A binder at this site on B9 domain-containing protein 1 from Bodo saltans has to cover greasy side chains, many of them on loops, while satisfying the polar groups that lie among them. Burying hydrophobic surface generally favors binding, but burying a polar group without a partner carries a cost. The binder here is a nanobody, numbered sequentially along its chain. None of these designs has been made or assayed, so every structure and outcome is a computed prediction.

Target sequence: MTDITGGFEVTVHGTIEGAECLEASMLYARSVLVMGKDWGYAATASGERADHSEVVTQMSERLPGPQAKFSWNAPFAFALKSSNLSGWPQLAIAVSTLQRNGKDSPIGYARCHVPFQRGRKTLDLPLMQPVHSTPQHSLHGSLTGSLPELRDMTFLCSGEDRVVMSAKRLPGYVRVSFDVVITGLEEHGYSS

Starting nanobody: QVQLQESGGGLVQAGGSLRLSCAASGTTVEDNVMGWYRQAPGKEREFVATILPWGITSYADSVKGRFTISRDNAKNTVYLQMNSLKPEDTAVYYCAVGDDPEVVVTGDYPYWGQGTQVTVSS

Predicted structure:
């Protein structure tokens, strides 16, 4: 049971800072916010709707050195509201490279829950490569010559659909920072 | 090293009240997800109540309106006030702490207390 009487808002600011990835010389990231059905978007502090559920970084070239690092420092911000802890927001990030034919090619994926803790939090998210566990998903990947597309990120975060999907860990990570504020507590019994 | 110590359990008559305490060390109750769970003999551990870093609370339907979770950040302690107790509330009550919101949904907390017995006589 996860219902919160009266509801609450979660305001998130953050940065997709960069990655470590040995499998590419050029890399960019796409992120999407995945959350349960009882979650929605709230207005920003300025009154504008923070409805950027998808963020795309610029293409970054591999930095000099043996660590195969990439830097983006791409900001994101969103404001969410909910009355239900179930379906807590997750950030799913797909990293891709540019092939010699000019087409983008997915390398791997990372995901994490939006943090609960106060203050700034920086996470190094393991890069994963989804492995299709059903014939339909395997056939699609074989036919396109690519890894699963970003719409499959929702499946990676979904308990129902993810039962049949697995992933393998790749070398490397994606670095993301968050600054999270949760509000609504003053209305629900912390007027002490 | 995170440690949780429950106290306040005991024998109480139906309709009575108890207040459980969970003293934490090695972590802060203000900054983490804290939960109360219970396990009756022969049953699986079940969710009772949770309190989030900003004081957001949630309860199992079976205890809503009767139980209240709270915390004292200065004492680094979480409480479970249990009113209108029923024989079916008899169980070992466990305190848990985690820093990942998913623990509320899964119940897979990284740290648990040793438990305190609550027995409600009819």
């Amino acid at each position: 049971m996860t219902d919160i009487t009266g509801g609450f808002e979660v305001t998130v600011h953050g940065t997709i800072e960069g990655a470590e990835c040995l499998e590419a010389s050029m890399l960019y990231a796409r992120s999407v916010l995945v959350m349960g059905k009882d979650w929605g978007y709230a207005a920003t502090a300025s009154g504008e709707r923070a409805d950027h559920s998808e963020v795309v970084t610029q293409m970054s070239e591999r930095l000099p050195g043996p660590q195969a690092k990439f830097s983006w420092n791409a900001p994101f911000a969103f404001a969410l509201k909910s009355s239900n802890l179930s379906g807590w927001p997750q950030l799913a990030i797909a990293v891709s490279t540019l092939q010699r034919n000019g087409k983008d090619s997915p390398i791997g994926y990372a995901r994490c829950h939006v943090p609960f803790q106060r203050g700034r939090k920086t996470l190094d998210l393991p890069l994963m490569q989804p492995v299709h566990s059903t014939p339909q998903h395997s056939l699609h990947g074989s036919l396109t010559g690519s890894l699963p597309e970003l719409r499959d990120m929702t499946f990676l975060c979904s308990g129902e659909d993810r039962v049949v999907m697995s992933a393998k860990r790749l070398p490397g990570y994606v670095r993301v920072s968050f600054d999270v504020v949760i509000t609504g507590l003053e209305e629900h019994g912390y007027s002490s | 090293q995170v440690q949780l110590q429950e106290s306040g359990g005991g024998l109480v008559q139906a309709g009575g009240s108890l207040r459980l305490s969970c003293a934490a060390s090695g972590t802060t109750v203000e900054d983490n997800v804290m939960g109360w769970y219970r396990q009756a003999p022969g049953k699986e551990r079940e969710f009772v109540a949770t309190i989030l870093p900003w004081g957001i609370t949630s309860y199992a339907d079976s205890v809503k309106g009767r139980f209240t979770i709270s915390r004292d950040n200065a004492k680094n302690t979480v409480y479970l006030q249990m009113n209108s107790l029923k024989p079916e509330d008899t169980a070992v009550y466990y305190c848990a702490v985690g820093d990942d919101p998913e623990v509320v949904v899964t119940g897979d907390y990284p740290y648990w207390g040793q438990g305190t017995q609550v027995t409600v006589s009819s």

The first mutant combines L52F and W54D in CDR2. L52 rests on the target's L85 and F116, while W54 spreads across its F116, Q117, R118, I182 and L185. The mutant is predicted to bind worse than the starting design, and has no reliable pose. A charge beside hydrophobic residues could be costly, as could the extra bulk at 52.

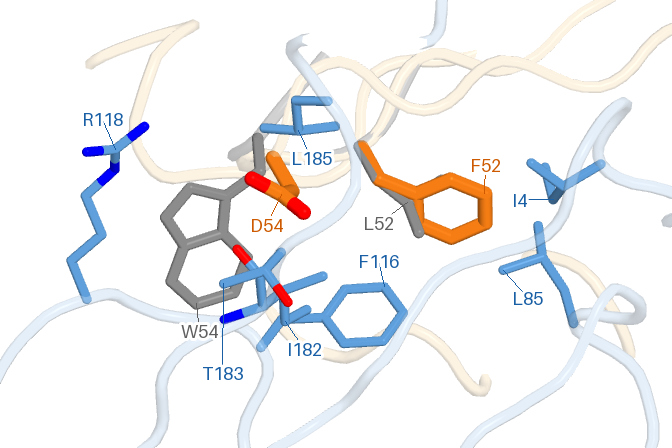
W54D and L52F, overlaid on the earlier pose near target L85, F116 and I182, with old side chains gray, new ones orange and target residues blue. Only one of the repeated predictions is pictured each time, with dashes for its possible hydrogen bonds; the text follows the consensus of the predictions, so the two can differ.

The next mutant pairs S58K in CDR2 with D99T in CDR3. S58 hydrogen-bonds to the backbone of target D3, and D99 uses its own backbone to bond to target Q117. Predicted binding is worse, with no clear placement on the target. Lysine may be too long to make serine's short-range bond.

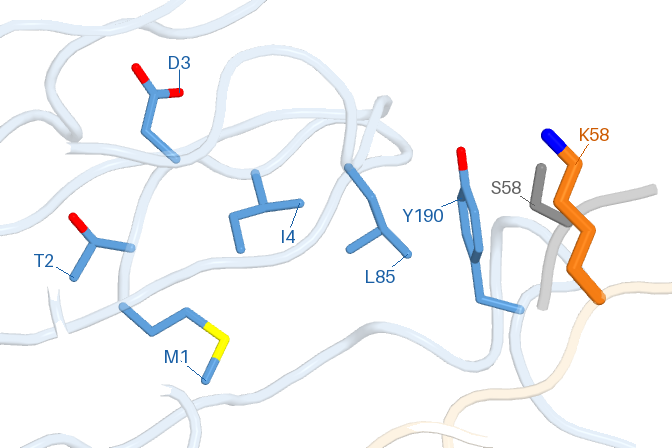
S58K beside target M1, T2, D3 and I4.

S58D changes the same serine, this time with D100Q, which replaces a CDR3 aspartate hydrogen-bonded to target H113. This pair is also predicted to bind worse, and its pose is uncertain. Aspartate at 58 might be repelled by target D3, though the change at 100 could matter as much.

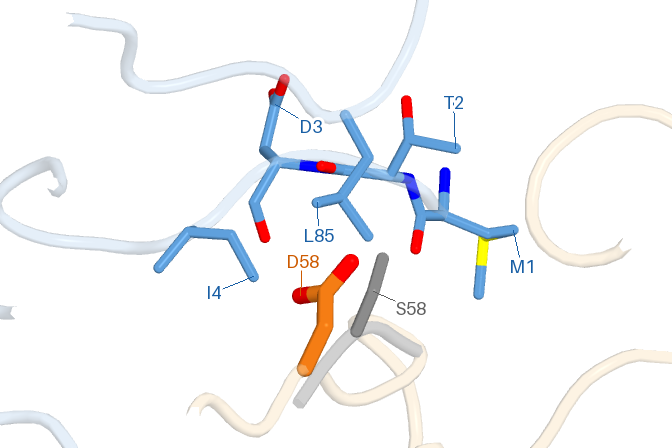
S58D near target T2, D3 and I4.

W54K and I56F alter the broadly contacting tryptophan and a CDR2 isoleucine that lies against target I4 and L185. The mutant is expected to bind worse and cannot be placed with confidence. Lysine would bring a positive charge near target R118, and a rigid ring may not fit at 56.

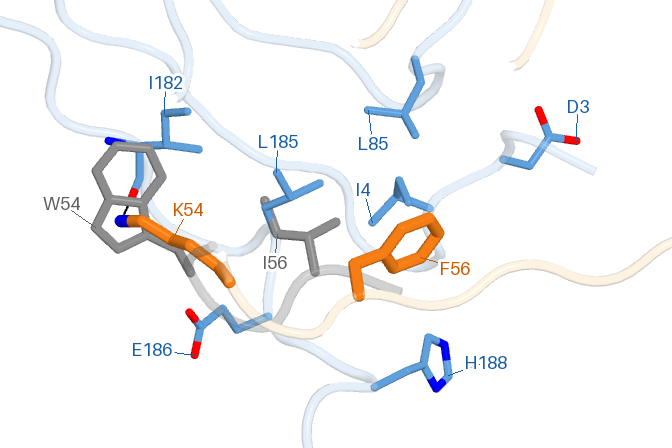
W54K and I56F near target I4, I182 and L185.

T50I changes a CDR2 residue with no lasting target contact, and S58K again replaces the serine bonded to the target's D3 backbone. The prediction is for worse binding, without a dependable pose. Two different pairs containing S58K have now lost, which casts suspicion on the lysine.

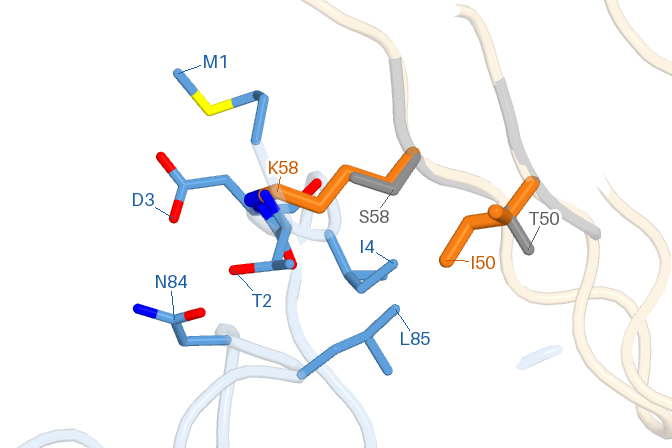
S58K and T50I, overlaid on the earlier pose near target D3, I4 and L85.

W54Q replaces the tryptophan lying across target F116, R118 and I182, while G55D replaces a neighboring glycine that only grazes target Y190. This mutant is predicted to bind better and becomes the best design so far. Q54 hydrogen-bonds to the backbone of target F116, V180 and I182, and still packs against R118, V181 and I182. D55 makes no steady contact.

A neutral amide can both donate and accept hydrogen bonds, so it plausibly suits this exposed backbone better than an indole or a charge does. The pose also shifts: binder D31 gains packing and a backbone hydrogen bond with target Q117, and L52 reaches target W88. Meanwhile, binder D99 loses its bond to Q117 and E102 its packing on target H113. The glutamine is the likelier cause of the gain, but the edits are not tested apart.

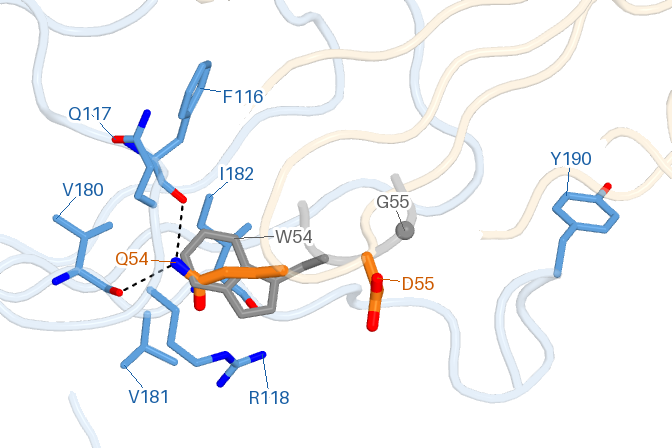
W54Q and G55D with target F116, R118, V180, V181, I182 and Y190.

P101I, a single edit in CDR3, replaces a proline that now sits against target W88 and F116. Predicted binding is better, and the edit is carried forward. I101 keeps those contacts and adds target H113. Next to it, binder E102 trades hydrogen bonds to the backbone of target G87 and W88 for a bond to H113. The branched hydrocarbon probably fills the space among these rings more fully, and removing proline may also let the loop adjust.

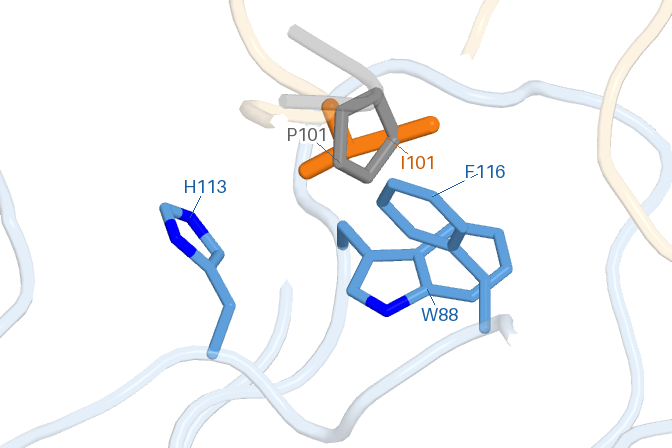
P101I among target W88, H113 and F116.

D31L changes the CDR1 residue whose backbone bonds to target Q117, and P53I changes a CDR2 proline nestled against target F116 and Q117. Compared with the best design so far, the mutant is predicted to bind much worse, and no convincing pose emerges. This proline may be holding the loop in the shape that presents Q54.

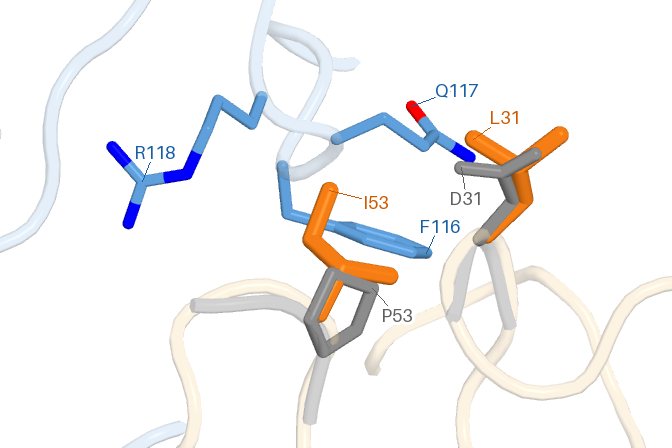
D31L and P53I, overlaid on the earlier pose near target F116, Q117 and R118.

P53S alters that proline again, alongside S58A, at a serine now bonded to the backbone of target M1 and D3. Much worse binding is predicted, with the pose unresolved. Alanine lacks the hydroxyl for those bonds, and serine at 53 offers less hydrophobic surface and rigidity than proline. Either loss could be responsible.

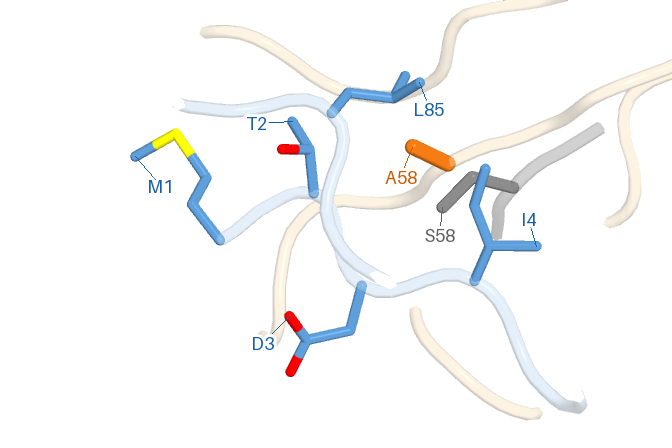
S58A beside target M1, T2 and D3.

T57V and D100R change residues at the fringe of the interface: T57 brushes target I4, and D100 now only skims target H113 and F116. The pair is predicted to bind much worse and has no trustworthy pose. Such faint contacts do not explain the result, though reversing a charge could disturb CDR3.

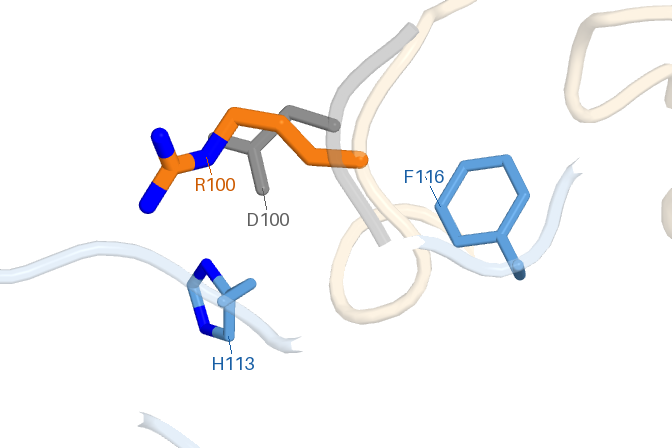
D100R, overlaid on the earlier pose near target H113 and F116.

D100L changes the same lightly touching aspartate, while V105L enlarges a CDR3 valine packed against target T2 and S86. The mutant is expected to bind much worse, and its placement is unclear. Leucine may crowd the valine's niche, or D100 may help shape its own loop.

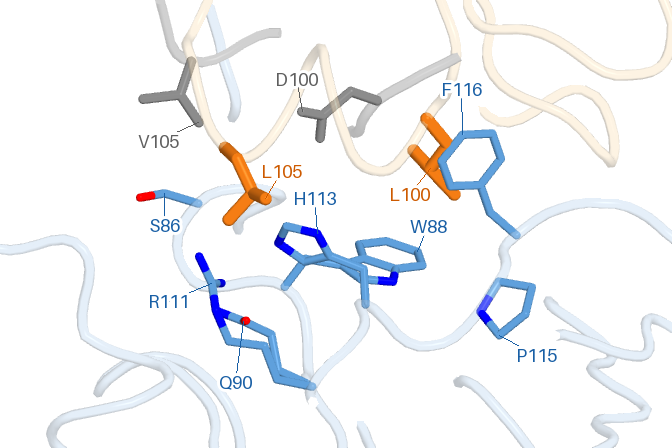
V105L and D100L, overlaid on the earlier pose near target S86, H113 and F116.

I56L moves the branch point of a side chain now lying on target I4 and I182, and T57V again changes the threonine that brushes I4. This mutant is predicted to bind better and takes over as the best design so far. L56 keeps both partners and also reaches target F8, whereas V57 remains marginal. A better fit to this hydrophobic patch is the likely reason, although valine could help through its preference for extended backbone. Because T57V is tolerated here, D100R becomes the main suspect in their earlier pairing.

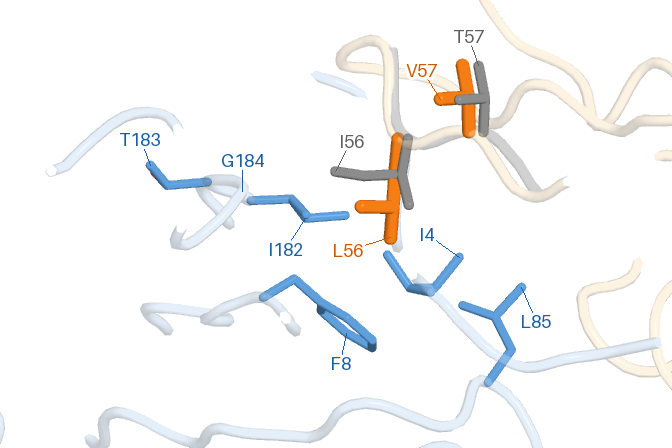
I56L and T57V near target I4, F8 and I182.

D31A and S58R change the residues bonded to target Q117 and to the target's D3 backbone, respectively. Predicted binding is much worse, with no settled pose. Alanine could in principle keep a bond made through its backbone, so the bulky arginine is the more obvious problem.

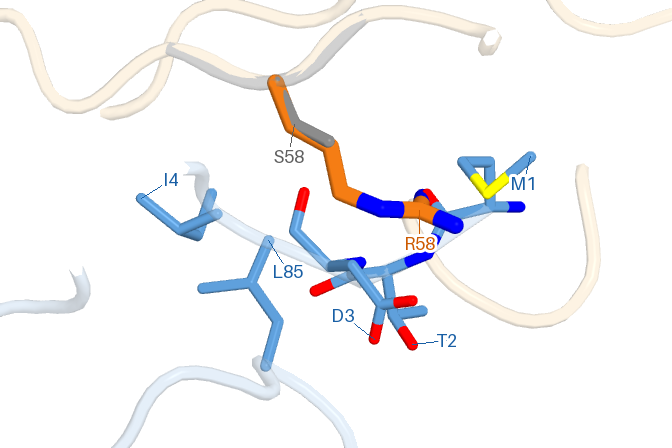
S58R, overlaid on the earlier pose near target T2, D3 and I4.

S58K now comes with V105G, so the edits replace both the serine bonded to target D3 and the valine against target T2 and S86. The mutant is predicted to bind much worse and lacks a credible pose. With glycine offering no side chain to pack, both holds on the target's N-terminus are probably weakened.

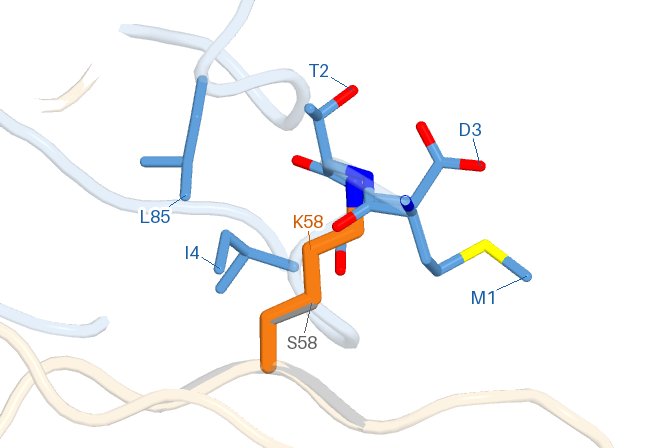
S58K, overlaid on the earlier pose near target M1, T2 and D3.

D31S and P53T put small hydroxyl-bearing residues in place of the aspartate whose backbone bonds to target Q117 and the proline against target F116 and Q117. This pair is predicted to bind much worse, again without a firm pose. Every replacement of P53 has lost, consistent with a role in loop shape, though each came with another edit.

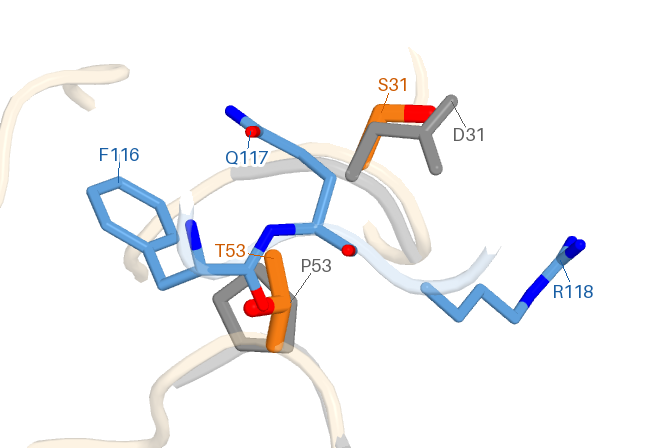
P53T and D31S, overlaid on the earlier pose near target F116, Q117 and R118.

The best design overall carries W54Q, G55D, I56L, T57V and P101I. It is predicted to bind much better than the starting nanobody, with moderate confidence in the modelled interface.

Final nanobody: QVQLQESGGGLVQAGGSLRLSCAASGTTVEDNVMGWYRQAPGKEREFVATILPQDLVSYADSVKGRFTISRDNAKNTVYLQMNSLKPEDTAVYYCAVGDDIEVVVTGDYPYWGQGTQVTVSS

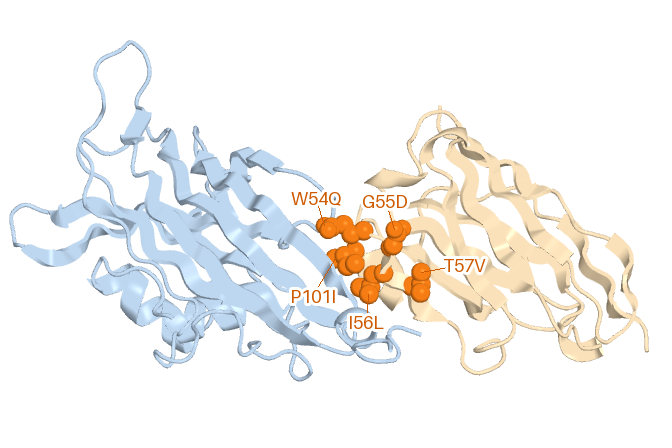
The final complex, with the target pale blue, the binder pale orange and the side chains changed from the start as orange spheres.

For this target, the predictions favor a neutral amide at binder position 54, bonding to the backbone of target F116, Q117, V180 and I182. They favor branched hydrocarbons on the hydrophobic patches: isoleucine at 101 against target W88, H113 and F116, and leucine at 56 against target I4, F8 and I182. Binder V33 and P53 also cover target F116, L52 and V104 cover target L85, and F47 and V105 meet the target's N-terminus. Polar support comes from binder S58 to the target's D3 backbone, E102 to target H113, and the D31 backbone to target Q117.

The predictions disfavor a charge at binder position 54, larger rings at 52 and 56, and replacing S58, P53, D31, D100 or V105. These cautions all rest on paired edits. The most repeated is to keep the small hydroxyl at 58, where every mutant with lysine, arginine, aspartate or alanine is predicted to bind worse.